The target is a DUF3592 domain-containing protein from Bacillota, or possibly one domain of it: MKKLQINCTQTTQGRVKQLKSKGQDFPTIITVEYEVDSTFYEIRESIKLKSQPIRKGSITIGQKKVAIMGSSSVGSLVKVNYNPDNPSEAYLADNIGKVNV

The starting design is a helical minibinder of 74 residues: STEDEVIAALRYLYRQLKAAAARGDRDAAIRVVSEFRRVVRRYRRRGGELDDLIDDDNNDFWIEFAEIMDELDL

This is the structural model for those sequences.
Amino acid sequence: MKKLQINCTQTTQGRVKQLKSKGQDFPTIITVEYEVDSTFYEIRESIKLKSQPIRKGSITIGQKKVAIMGSSSVGSLVKVNYNPDNPSEAYLADNIGKVNV
Amino acid sequence: STEDEVIAALRYLYRQLKAAAARGDRDAAIRVVSEFRRVVRRYRRRGGELDDLIDDDNNDFWIEFAEIMDELDL
């Protein structure tokens, strides 16, 4: 992942092509299509989650899981970071979760 | 850690799924997928969360597993 982030120095908008849910015991898989120099590319990623507090006024009453990248549906625009020297090398800019140090 | 042990078990099941798919053994593939889901479910019932098992370093395993499931209509 760090090498991918270093090499993918350009950003474009991609469109969500597919969201596949396989139940509570498997991550949702997102497929995103993007265009670089009149060529279309596609990447697939597992959607990463984060905990978000549920609040009533100033009081936290619980936690819920939400996508780190925010809500998405087919046709939504998302940010794609890609390698200009190899545009098939790419990742979703806002879908960065747990990082190994 | 418990997370590392669960991830190792899931990676083993991924290899078993690939092998079943390569030989066209749909019944074995169904059993592997069922066991995969059971391992995750057991982890979740013990207080774990699915997102603990998902990180930027293992994205390829989840994608490849999902692709084989799709090819086998599972």

The site centers on a target loop carrying Gln24, Asp25, Phe26 and Pro27. Beside it lie Ile29 and the positively charged Lys20, Lys22 and Arg44, with Glu45, Ser46, Lys48 and Lys65 further along. The binder meets this surface with its second, third and fourth helices.

All structures and outcomes here are computed, so treat them as likely but unverified predictions. Each design makes one or more swaps in the template, meaning the best design so far, and is compared with it.

## Design 1: R44E

The binder's Arg44, on helix 2, packs against and hydrogen bonds to the target's Gln24 and forms a salt bridge with Asp25. R44E reverses its charge. The predicted change in binding: essentially none.

The glutamate loses those contacts and sits near the like-charged Asp25, while the binder's Ile54 slips off the target's Lys48. The arginine's contacts may be worth less than they appear. The template stays.

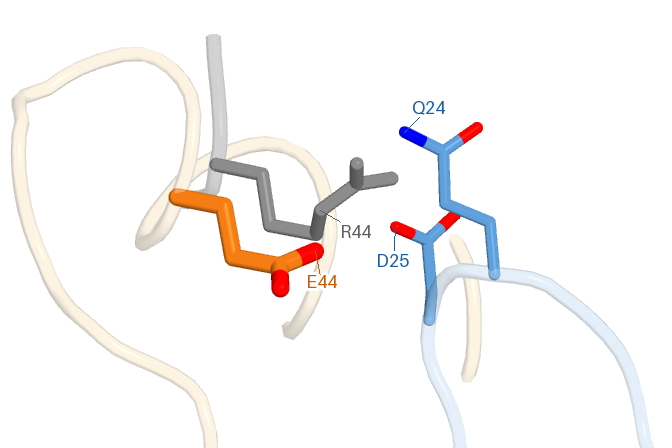
R44E beside Gln24 and Asp25, with the old side chain in gray, the new one in orange and target residues in blue. Here and below, any dashes link polar atoms that lie close in one sampled model; some don't hold up in repeat predictions, and the text doesn't count them.

## Design 2: D55E/D70P

The binder's Asp55, in a loop, only grazes the target's Lys48 and Lys98, while Asp70 on helix 4 forms salt bridges with Lys20 and Lys22. The predicted effect of D55E/D70P on binding is detrimental.

The model cannot place this binder reliably. Proline is a plausible cause, since it removes the charge and disrupts helical hydrogen bonding, but neither swap is tested alone. Both are dropped.

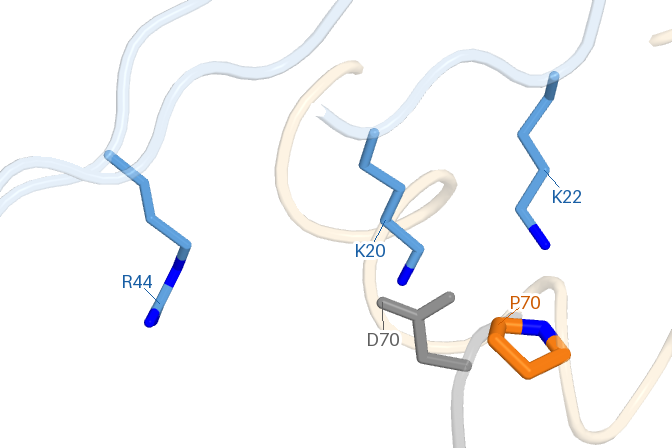
D70P with the target's Lys20, Lys22 and Arg44.

## Design 3: D55G/N59E

This design removes the side chain of the binder's lightly engaged Asp55 and changes Asn59, on helix 4, which packs against the target's Glu45 and hydrogen bonds to Ser46 and its backbone. Swapped into the template, D55G/N59E boosts predicted binding.

Glu59 keeps the hydrogen bonds, packs against Ser46 and adds a salt bridge to the target's Lys48. Gly55 makes no lasting contact, and the binder's Ile54 leaves Lys48. The new charge pair could help, as could a more flexible loop, and the credit cannot be divided. This becomes the template.

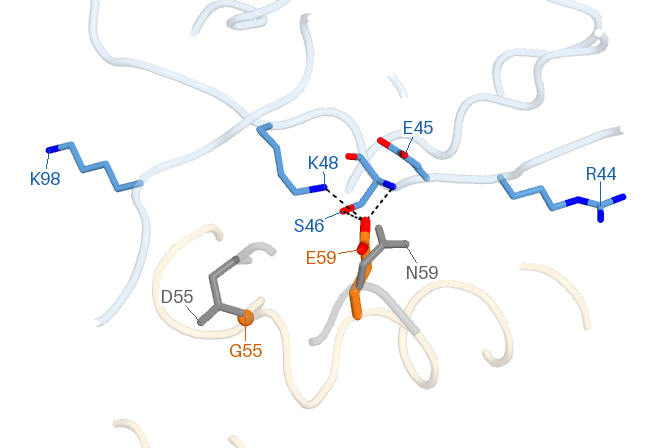
N59E and D55G with the target's Arg44, Glu45, Ser46, Lys48 and Lys98.

## Design 4: I63M

The binder's Ile63, on helix 4, rests against the target's Arg44 and Glu45. With I63M, the modelled association seems to deteriorate.

Methionine actually touches more, adding the target's Ile29 and Ser46, and the binder's Asp51 gains a hydrogen bond to the target's Leu49 backbone. However, the binder's Glu59 stops packing against Ser46. The longer side chain may crowd its neighbor, though the contacts give no clear explanation. Ile63 stays.

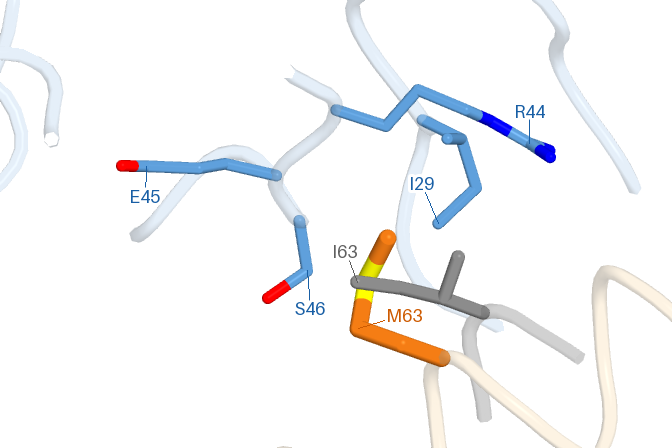
I63M among the target's Ile29, Arg44, Glu45 and Ser46.

## Design 5: W62D

The binder's Trp62, also on helix 4, lies against the target's Phe26 and Pro27. W62D is predicted to weaken binding drastically.

No dependable pose emerges. A broad aromatic surface suits these nonpolar rings, whereas a small, charged aspartate probably leaves them uncovered and is costly to bury. The template keeps its tryptophan.

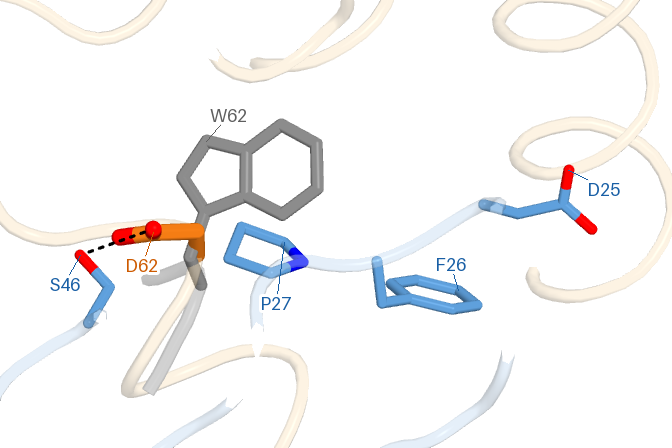
W62D with the target's Asp25, Phe26, Pro27 and Ser46.

## Design 6: R44E/L50A

The charge reversal at the binder's Arg44, next to the target's Gln24 and Asp25, returns alongside a swap on helix 3, where Leu50 packs against Asp25, Phe26 and Pro27. The direction of predicted binding with R44E/L50A: steeply downward.

The binder's placement becomes uncertain. Since R44E alone changed little in the starting design, suspicion falls on L50A, which would strip nonpolar cover from the target loop. The swaps could also compound each other, and neither is kept.

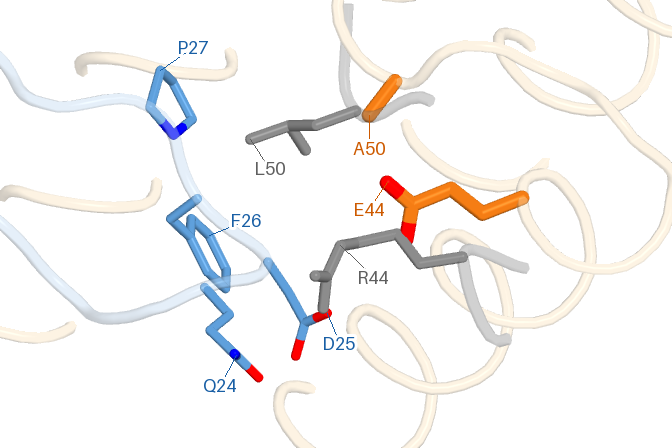
R44E and L50A around the target's Gln24, Asp25, Phe26 and Pro27.

## Design 7: I54V

The binder's Ile54, on helix 3, touches the target's Pro27. The computed effect of I54V on binding is neutral.

Valine is one carbon smaller but still reaches Pro27, so either branched side chain seems sufficient. The template retains isoleucine.

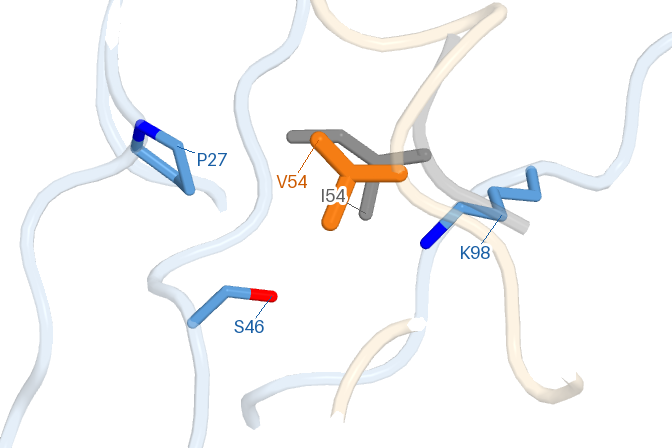
I54V with the target's Pro27, Ser46 and Lys98.

## Design 8: D70E

In the template, the binder's Asp70 packs against the target's Lys20 and forms a salt bridge with Lys22. Introducing D70E does not appreciably alter predicted binding.

Glutamate keeps the packing, moves the salt bridge to Lys20 and hydrogen bonds to the target's Gln18. The flexible lysines can apparently accommodate either acid. Asp70 remains.

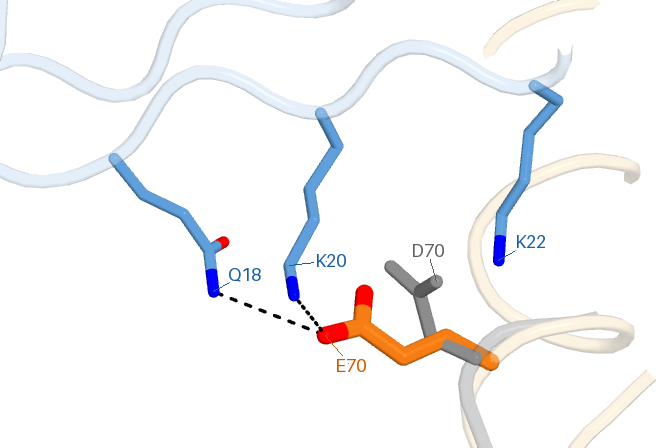
D70E near the target's Gln18, Lys20 and Lys22.

## Design 9: E67D

The binder's Glu67, on helix 4, forms a salt bridge with the target's Arg44. With E67D, the modelled association seems to improve.

Aspartate pairs with the target's Lys20 as well as Arg44, so the shorter side chain probably holds its charge in a better spot between them. Elsewhere, the binder's Asp51 hydrogen bonds to the target's Leu49 backbone, and Glu59 packs against the target's Glu45. E67D joins the template.

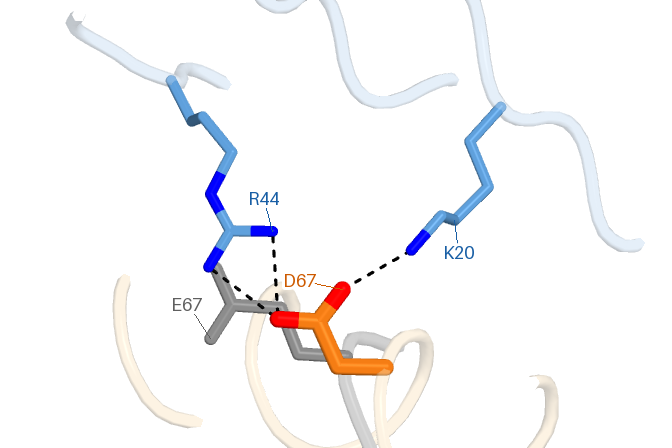
E67D with the target's Lys20 and Arg44.

## Design 10: E49L

The binder's Glu49, in a loop, packs against the target's Lys65 and forms a salt bridge with it. E49L is predicted to leave binding about the same.

Leucine only brushes Lys65. The lost charge pair may be worth little because water competes for both partners. The swap is not carried forward.

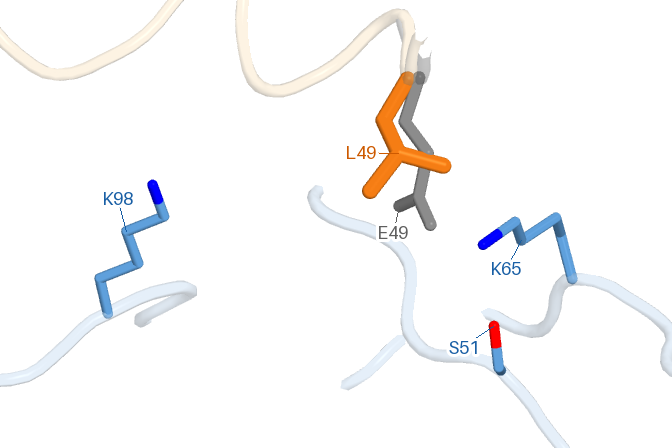
E49L near the target's Ser51, Lys65 and Lys98.

## Design 11: A66M

In the current template, the binder's Ala66 on helix 4 hardly reaches the target's Lys20, Lys22 and Ile29. For A66M, the predicted trend in binding is upward.

Methionine packs against all of these, plus Phe26 and Pro27. It likely fills space that alanine left empty, bending to fit between the nonpolar residues and the hydrocarbon stems of the lysines. Met66 enters the template.

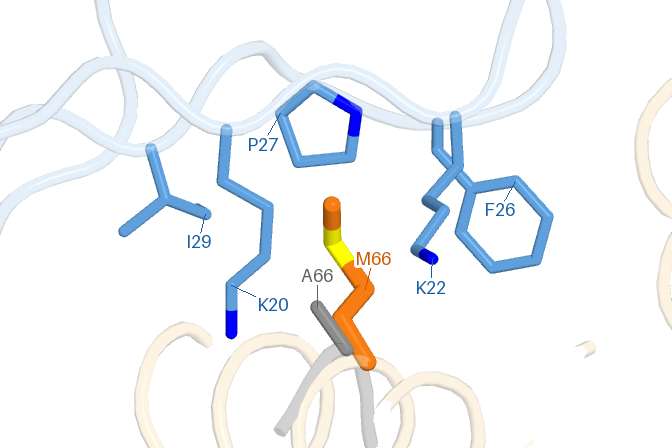
A66M among the target's Lys20, Lys22, Phe26, Pro27 and Ile29.

## Design 12: R44M

The binder's Arg44 now packs against the target's Gln24 and pairs with Asp25. The modelled effect of R44M on binding is negligible.

Methionine makes only glancing contact with either, but the binder's Arg37 picks up packing and a salt bridge with Asp25. With Arg41 also nearby, helix 2 seems to have positive charge to spare. The template is unchanged.

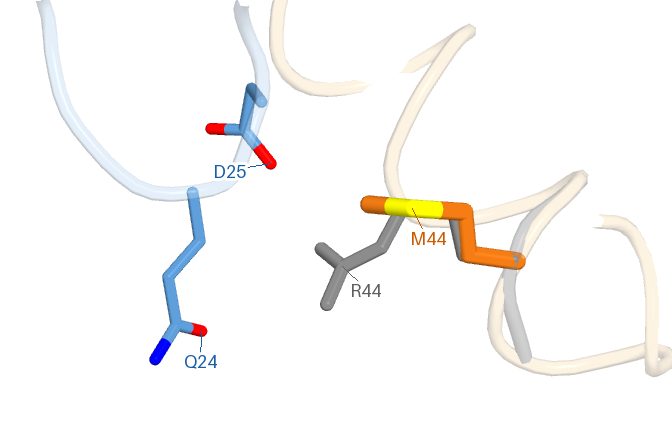
R44M beside the target's Gln24 and Asp25.

## Design 13: F65L

The binder's Phe65, on helix 4, packs against the target's Phe26. Placed in the template, F65L makes little difference to predicted binding.

Leucine scarcely touches Phe26. The binder's Arg44 gains a hydrogen bond to the target's Gln24, and Ile54 replaces Glu59 in packing against the target's Ser46. Other binder residues surround Phe26, which may make this ring dispensable. Phe65 stays.

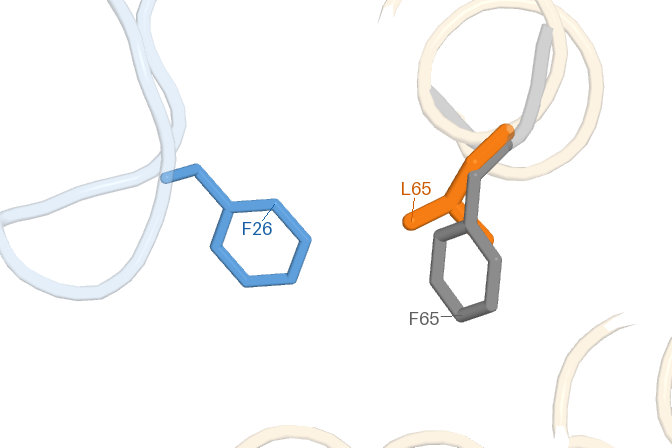
F65L next to the target's Phe26.

## Design 14: E59L/M66Y

The binder's Glu59 packs against the target's Glu45 and Ser46, hydrogen bonds to Ser46 and pairs with Lys48. Its Met66 nestles among Lys20, Lys22, Phe26, Pro27 and Ile29. With E59L/M66Y, the computed association seems to weaken.

Leu59 keeps the packing but loses the polar contacts. Tyr66 retains methionine's partners and hydrogen bonds to the Pro27 backbone. Meanwhile, the binder's Leu50 and Phe65 come off the target's Asp25 and Phe26, respectively, as its Asp51 and Ile54 settle against Lys48 and Ser46. The rigid ring may be shifting the binder, though either swap could be responsible. Both are set aside.

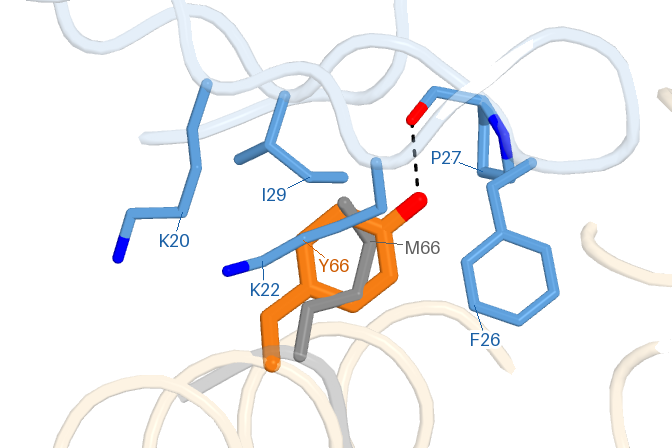
M66Y among the target's Lys20, Lys22, Phe26, Pro27 and Ile29.

## Design 15: E59M

Here the binder's Glu59, with its links to the target's Glu45, Ser46 and Lys48, changes alone. E59M is predicted to leave binding roughly unchanged.

Methionine packs only against Glu45, while the backbone of the binder's Leu74 gains a hydrogen bond to the target's Lys22. Glu59's polar contacts thus look replaceable. That hints that tyrosine caused the previous loss, and cautions against crediting design 3 to its salt bridge. The template keeps Glu59.

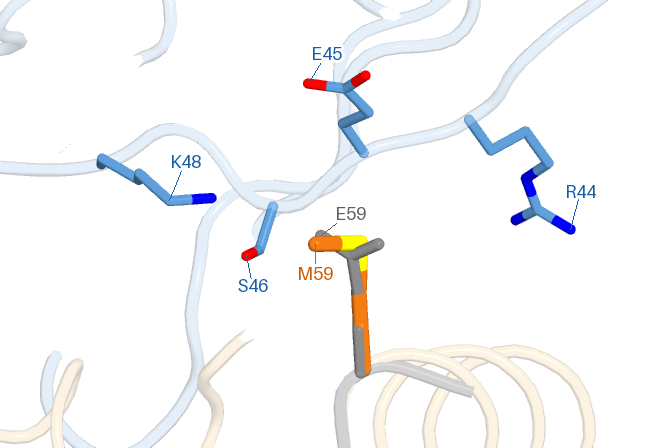
E59M with the target's Arg44, Glu45, Ser46 and Lys48.

## Design 16: D67T

The binder's Asp67 forms salt bridges with the target's Lys20 and Arg44. Under D67T, predicted binding heads downward.

Threonine hydrogen bonds to the target's Arg44 but has no charge to offer. New hydrogen bonds from the binder's Arg44 to Gln24 and from its Leu74 backbone to Lys22 apparently do not compensate. Together with E67D, this suggests that both charge and reach matter here. Asp67 is retained.

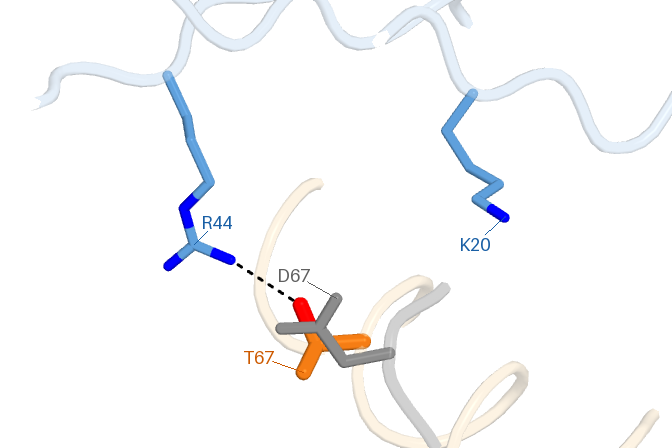
D67T with the target's Lys20 and Arg44.

## Design 17: R44K

The binder's Arg44, against the target's Gln24 and paired with Asp25, becomes lysine. The predicted effect of R44K on binding is neutral.

Lysine hydrogen bonds to the Gln24 backbone, and the binder's Arg37 again takes up packing and a salt bridge with Asp25. Positive, negative and nonpolar replacements have each made little difference alone, so this position seems permissive. The template stays.

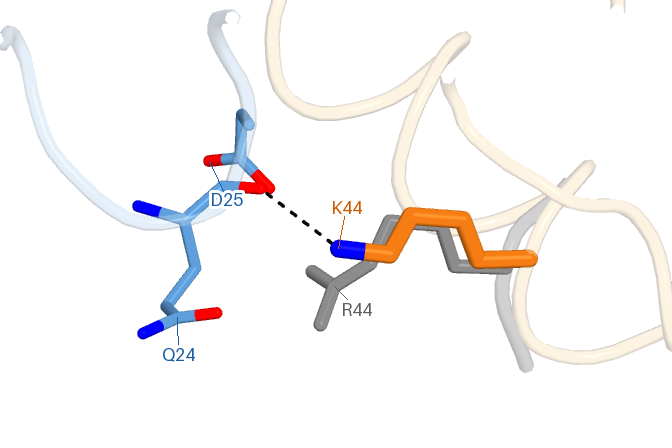
R44K beside the target's Gln24 and Asp25.

## The final design

The best design is the one from design 11, carrying D55G/N59E/A66M/E67D. It is predicted to bind far better than the start, with a confidently modelled interface.

Its sequence is: STEDEVIAALRYLYRQLKAAAARGDRDAAIRVVSEFRRVVRRYRRRGGELDDLIGDDNEDFWIEFMDIMDELDL

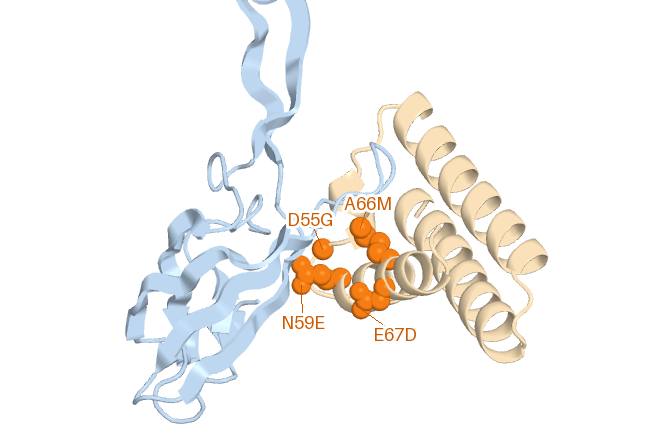
The final complex, with the target in pale blue, the binder in pale orange and side chains that differ from the start as orange spheres.

## What this target wants

The predictions favor nonpolar cover around the target's Phe26 and Pro27: a large aromatic at binder position 62, probably leucine at 50, and a flexible methionine at 66 that also reaches Ile29. Next to that patch, they favor negative charge facing the target's Lys20, Lys22 and Arg44, with aspartate at binder position 67 and either acid at 70. Glycine at 55 and glutamate at 59 are favored as a pair, although methionine serves about as well at 59. Binder positions 44, 49, 54 and 65 tolerate the individual swaps tried.

The predictions argue against a small acid in place of the binder's Trp62, loss of charge at 67 and methionine at 63. Alanine at 50, proline at 70 and tyrosine at 66 are also suspect, though each appears only alongside another swap. Extra contacts do not guarantee better predicted binding, and the side chain's fit to its spot seems to matter more.